# Mutating a nanobody against a sea anemone SCP protein

The target is an SCP domain-containing protein from Nematostella vectensis.

Target: MPPLKWDLGLQQAAETWVQHLHATRKLFADPNNKNMGESRYFNTSKSRKYLCVAAVDSWYFQIDKYAKRGYCSRPPYHGDYSIADFVQLMWKNTKDVGIAISGDYVVARFAPRGNIPGQVAANVNCPLLP

Starting nanobody (both chains are numbered sequentially): EVQLVESGGGLVQTGDSLRLSCAASGSSFDLWTLAWFRQAPGKQRELVARVLADGSTNYADFAKVRFTISRDTAKQTVYLQMSSLRPEDTAVYYCAVRYLIEHYWGQGTQVTVSS

Structure prediction before any mutation:
């Protein structure tokens, strides 16, 4: 997989939303986001030392559910909420990312957005990744 | 850029022990997930063991009792201690790392276990 490139516009979009999540103390999708991939994380650990790594790991390790459902062999039409973050993270056509943190909240924005119905098989392979 | 160099492979006999080493270069080593994979002839590459940044580990079933993964952050090195080796452990062993969504592989080191 080619590496994602940091995008300041995506970071600014993530910053706006993560500040809203922090202020409202609620973890939910941005209802006004029409065109970006979005992943969200709330830290329940006592430490914020590895907050960004913990967020990405929480999205990546949805692969456990994805694999258990047999999707590594037979990709689904669409990733549901419980695997959508993994599907977006691995999305071959996504090129850019921006991540923002406020308090214990993390938001990532991705472009072009992934998890498009009917395109999972073309964009997501189960990785042999640590 | 991250570079990984495995060493310590070789020809050993059934029952022997062997320690594989992987020297890594790059910043943020303490944040990486570090892993060993192996690939036997005609088979798919498979996880042997991994250690996450928080120190937690995962092992494949065949490795749980006989193999130990560890890291030395000061030396930027990850180890695989293998004991009670069997002919079915014969494979090329690969060091691998992941940082966020980026991942890197070593060239591999051959381990051959004779009867």
């Amino acid at each position: 997989m080619p590496p994602l490139k940091w995008d300041l516009g995506l970071q600014q979009a993530a910053e706006t939303w993560v500040q809203h999540l922090h202020a409202t103390r609620k973890l939910f999708a941005d209802p006004n986001n029409k065109n970006m991939g979005e992943s969200r994380y709330f830290n329940t650990s006592k430490s914020r030392k590895y907050l960004c790594v913990a967020a990405v790991d929480s999205w990546y390790f949805q692969i456990d559910k994805y694999a258990k459902r047999g999707y590594c062999s037979r990709p689904p039409y669409h990733g549901d909420y419980s695997i959508a973050d993994f599907v977006q993270l691995m999305w071959k056509n996504t090129k850019d990312v921006g991540i923002a943190i406020s308090g214990d909240y993390v938001v990532a924005r991705f472009a072009p957005r992934g998890n498009i119905p009917g395109q999972v098989a073309a964009n997501v392979n189960c990785p042999l990744l640590p | 850029e991250v570079q990984l160099v495995e060493s310590g492979g070789g020809l050993v006999q059934t029952g022997d022990s062997l320690r594989l080493s992987c020297a890594a270069s790059g910043s943020s080593f303490d944040l990486w997930t570090l892993a060993w994979f192996r690939q036997a002839p005609g088979k798919q590459r498979e996880l042997v063991a991994r250690v996450l940044a928080d120190g937690s580990t995962n092992y494949a079933d065949f490795a749980k009792v006989r193999f130990t993964i560890s890291r030395d952050t000061a030396k930027q090195t990850v180890y695989l201690q293998m004991s009670s080796l069997r002919p079915e452990d014969t494979a090329v062993y690969y060091c691998a790392v992941r940082y966020l969504i980026e991942h890197y592989w070593g060239q591999g080191t051959q381990v051959t276990v004779s009867s």

All structures and binding effects here are computed, not measured.

## CDR loops and the target's helices

Q: Is this binder improved by T33I+L52G?

A: It appears not; predicted binding is about the same. In CDR1, isoleucine keeps threonine's contact with target P130 and adds D57 and F61, while glycine in CDR2 nearly lets go of F61. The changes may offset each other. The starting design remains the reference.

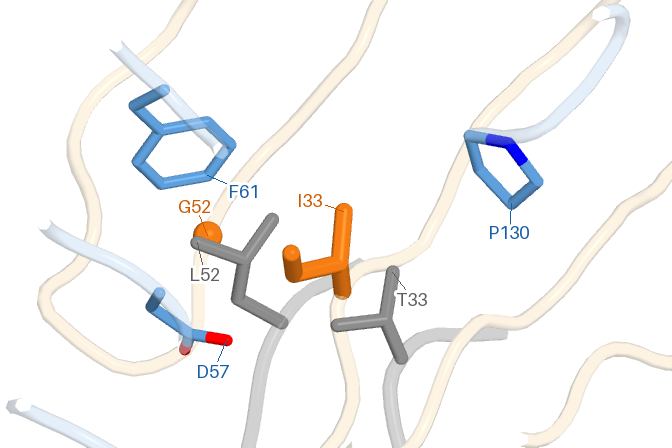
T33I+L52G near D57, F61 and P130, with old side chains gray, new ones orange and target residues blue. Each close-up shows one of several predicted models, with close polar atoms joined by dashes; only those that persist from model to model count as bonds in the text.

Q: Does S28G+E102L leave binding intact?

A: Yes, it is predicted to be essentially untouched. Neither position, in CDR1 and CDR3 respectively, makes steady target contact before or after.

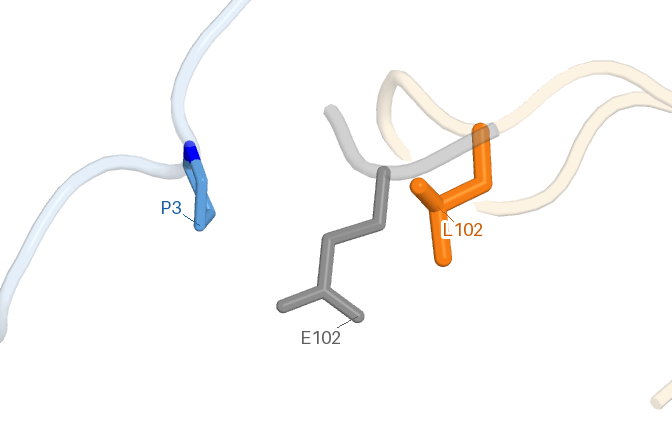
E102L and target P3.

Q: Would A96P+L100P likely compromise the binder's hold?

A: Yes, the predicted hold weakens, and no reliable pose emerges. In the reference, these CDR3 residues touch the target: A96 at P130, L100 at V53 and V56. Proline restricts the backbone, so either mutation could distort the loop.

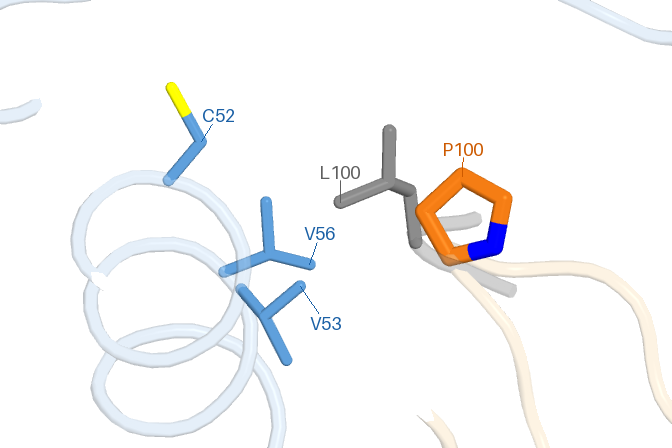
L100P near target C52, V53 and V56.

Q: Is D30F+R98K likely to make the binder stickier?

A: No, likely unchanged. Phenylalanine lies against target K49 and Y50, where aspartate only grazed Y50. Lysine preserves R98's salt bridge to target D57 and its Y60 contact, adding F61 but losing the packing and backbone hydrogen bond with P130.

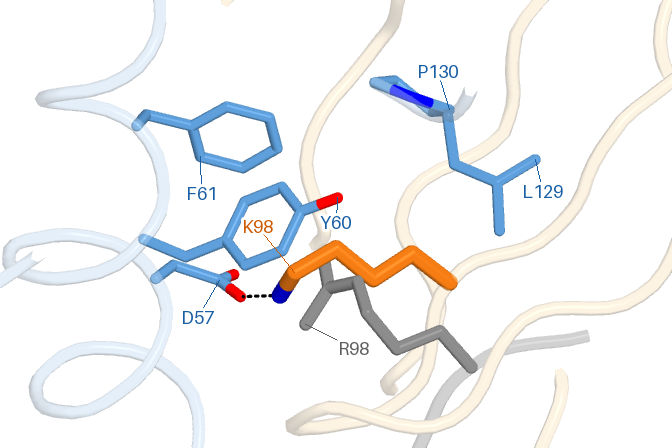
R98K among target D57, Y60, F61, L129 and P130.

Q: Is the binder improved by R50K+R98G+Y99F?

A: It appears not; predicted binding worsens sharply, with no trustworthy pose. In the reference, CDR2's R50 touches target P130 and CDR3's Y99 grazes V53. Those substitutions are conservative, so suspicion falls on R98G, which removes the charge paired with target D57.

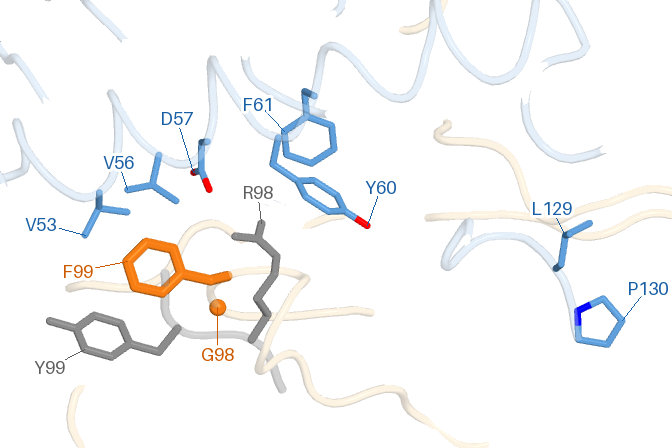
R98G+Y99F near target V53, D57, Y60 and P130.

## Around target Y50 and V53

Q: Does L31F+L100I leave binding intact?

A: Yes, with little predicted change. In CDR1, phenylalanine keeps leucine's contact with target Y50 and adds K49. Isoleucine keeps target V53 and trades V56 for C52. Both sites seem to accept another hydrophobic shape.

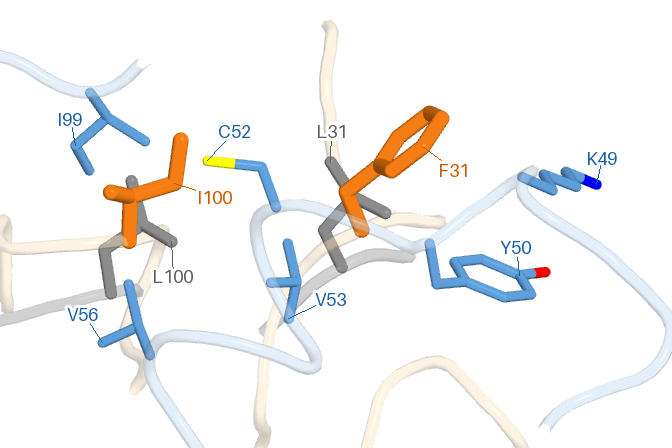
L31F+L100I near target K49, Y50, C52 and V53.

Q: Would D30E+D54E likely compromise the hold?

A: Unlikely; it would probably tighten, and this variant becomes the reference. Each side chain keeps its charge and grows by one carbon. CDR2's position 54, previously without steady contact, now meets target Y50, while E30 brushes K49 as well as Y50. Extra reach plausibly helps, though neither mutation is tested alone.

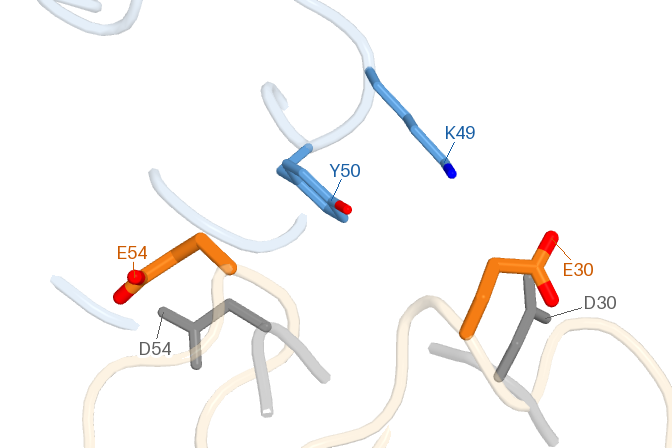
D30E+D54E beside target K49 and Y50.

Q: Is L31N+R50P likely to make the binder stickier?

A: No, likely far less sticky, and the pose becomes uncertain. In the reference, L31 rests on target Y50 and binder R50 on target F61. Small, polar asparagine may cover an aromatic ring poorly, and proline may disrupt the base of CDR2.

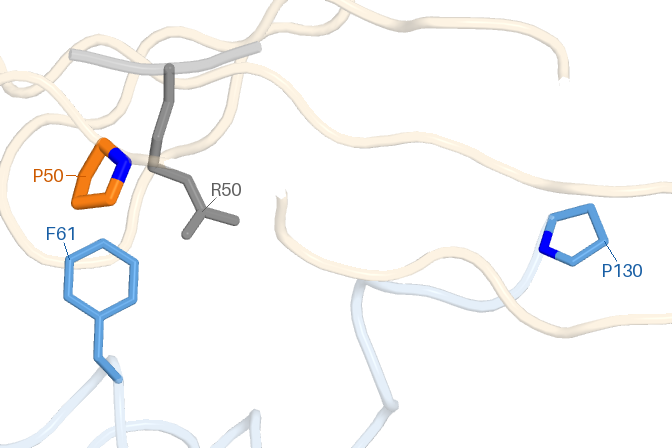
R50P near target F61 and P130.

Q: Is the binder improved by Y99Q+L100I?

A: It appears not; predicted binding is much worse, with no dependable pose. Y99 had been touching target V53, and L100 had covered C52, V53 and V56. Since L100I was tolerated in an earlier pairing, polar glutamine is the likelier problem.

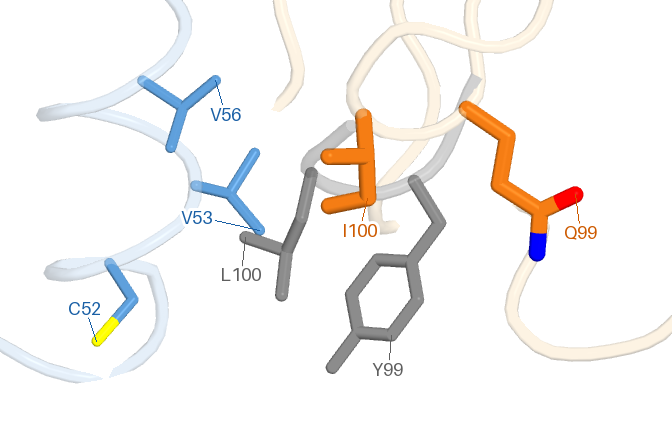
Y99Q+L100I near target C52, V53 and V56.

Q: Does V97Y+Y99W leave binding intact?

A: No, it impairs predicted binding. Tryptophan still touches target V53, but tyrosine at 97 loses valine's faint contact with P130. The pose shifts, perhaps to fit the added CDR3 bulk: binder A35 and A96 leave target P130, and F37 leaves L128, despite gains at L129 and F61.

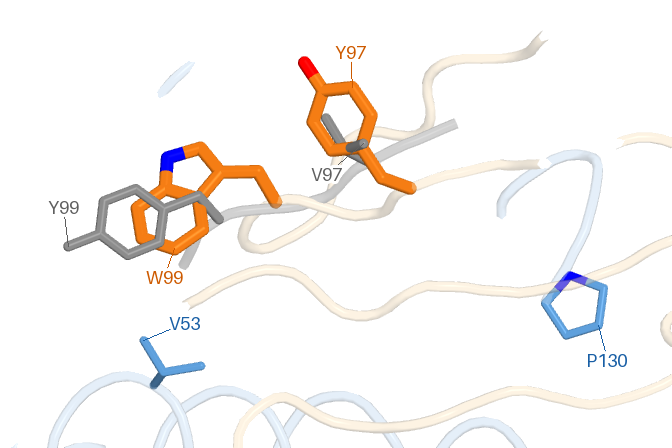
V97Y+Y99W near target V53 and P130.

## Target D64 and the hydrophobic surface under CDR3

Q: Would W32Y+N58R likely compromise the hold?

A: Unlikely; the predicted hold tightens, making this the reference. CDR1's position 32 has no steady target contact either way. In CDR2, asparagine had none either, but the long, positive arginine forms a salt bridge with target D64, the most plausible source of the gain.

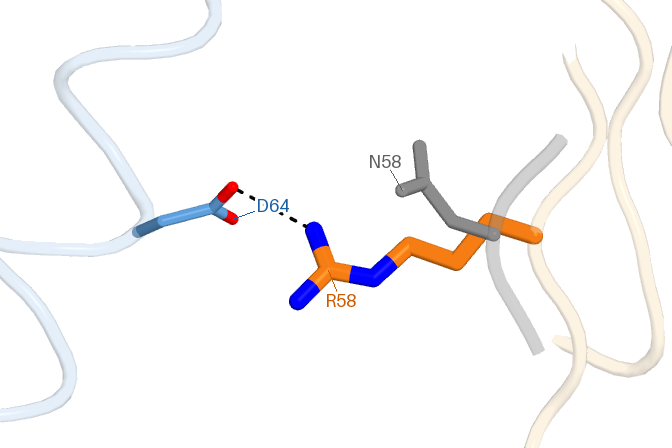
N58R and target D64.

Q: Is L31Y+L100W+H103P likely to make the binder stickier?

A: Yes, likely stickier, and all three carry forward into the reference. Tyrosine keeps target Y50 and adds V53. Tryptophan meets target V56 and I99, where leucine touched C52 and V53. Proline, late in CDR3, retains histidine's contact with target L129 but drops M1. Broad rings may cover these surfaces better, though no mutation can be credited individually.

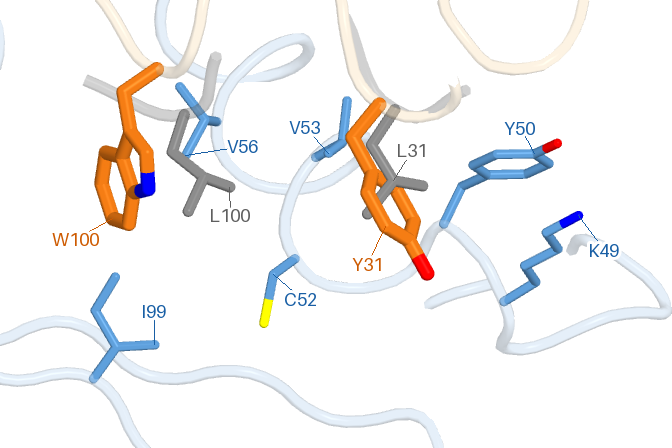
L31Y+L100W near target Y50, V53, V56 and I99.

Q: Is the binder improved by L52M+I101F?

A: It appears not; predicted binding falls steeply. Methionine touches target F61 as leucine did. In CDR3, isoleucine sat against target L89 and M90; phenylalanine keeps L89 but swaps M90 for V56, and neighboring W100 loses target I99. The ring may fit poorly here, and new polar contacts with target D57 and D64 do not rescue the variant.

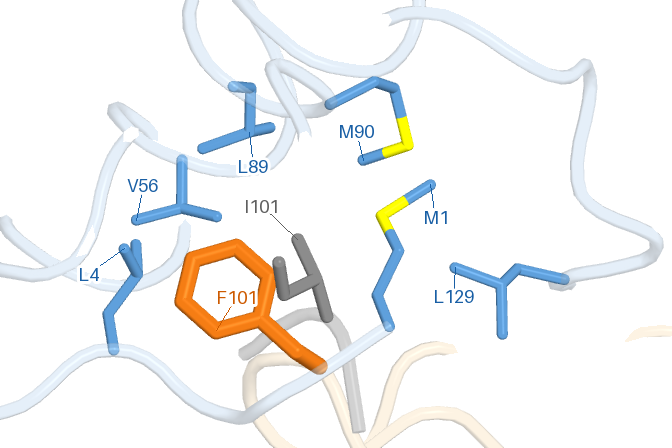
I101F near target V56, L89 and M90.

Q: Does E54D+R58Y+I101M leave binding intact?

A: No, predicted binding is badly impaired. The shorter aspartate only skims target Y50. Neutral tyrosine touches target D64 without arginine's salt bridge, although binder R50 forms one instead. Methionine keeps target L89 and reaches M1 and Y60 but loses M90, and W100 again leaves target I99. Any of the three could contribute.

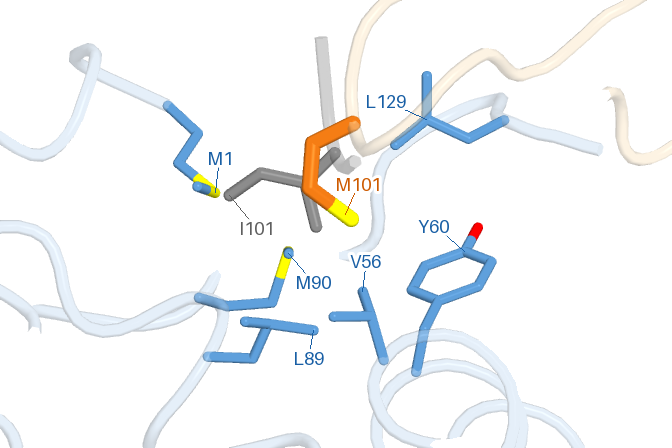
I101M among target M1, Y60, L89 and M90.

## Beside target F61

Q: Would T33V+L52T likely compromise the hold?

A: Unlikely; it probably stays the same. Valine, a nonpolar match for threonine's shape, keeps target P130 and adds F61, which the smaller T52 still touches. Binder R50 pairs with target D64 and E54 hydrogen-bonds to S45, without a clear predicted benefit.

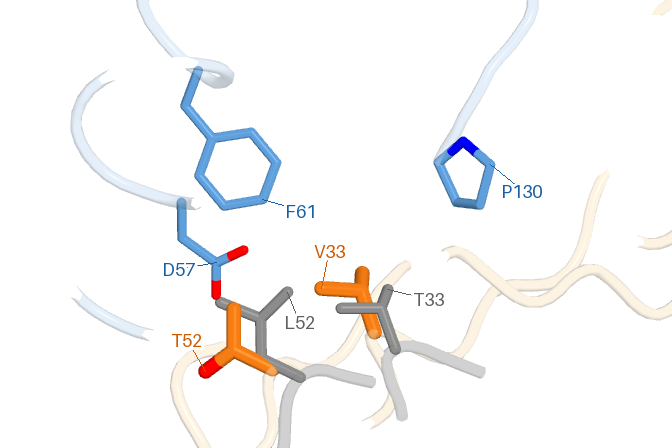
T33V+L52T near target D57, F61 and P130.

Q: Is L52T+Y99L likely to make the binder stickier?

A: No, likely unchanged. Threonine again preserves contact with target F61. Y99 has no steady contact in this reference, and leucine only brushes target V53, which binder Y31 no longer touches. An aromatic ring seems dispensable at 99 here. The reference stays.

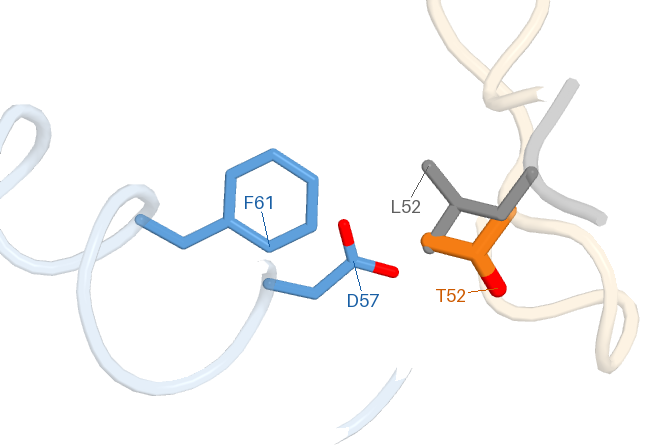
L52T near target D57 and F61.

## What this target wants

The best design carries D30E+L31Y+W32Y+D54E+N58R+L100W+H103P. It is predicted to bind far better than the start, with moderate confidence in the modelled interface.

Final sequence: EVQLVESGGGLVQTGDSLRLSCAASGSSFEYYTLAWFRQAPGKQRELVARVLAEGSTRYADFAKVRFTISRDTAKQTVYLQMSSLRPEDTAVYYCAVRYWIEPYWGQGTQVTVSS

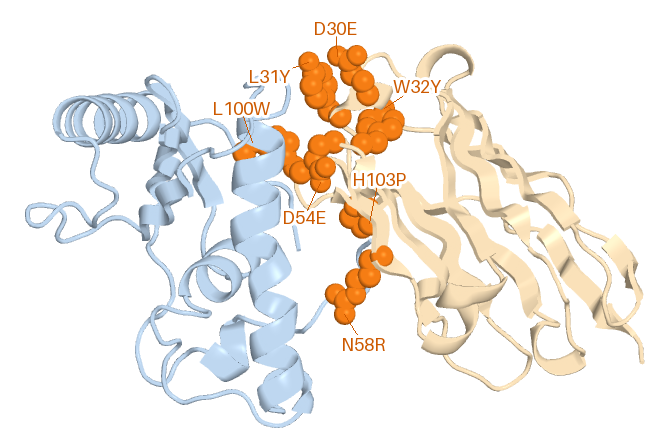
The final complex, with the target pale blue, the binder pale orange and mutated side chains as orange spheres.

The predictions favor charges that complement the target's: arginine or lysine at binder 98 for target D57, arginine at 58 for D64, and glutamate at 30, which pairs with K49 in the final model.

They also favor hydrophobic coverage. Binder Y31 and E54's longer side chain meet target Y50, W100 covers V56 and I99, and branched I101 suits L89 and M90. The target's L128 to P130 tail rests against binder T33, A35, R98, P103 and framework residues F37, R45 and W105. Binder positions 28, 33, 52 and 102 tolerate some change.

Although the mutations came in combinations, the predictions argue against proline at binder 50, 96 or 100, glycine at 98, small or polar amides at 31 and 99, extra bulk at 97 and 99 together, and phenylalanine or methionine at 101.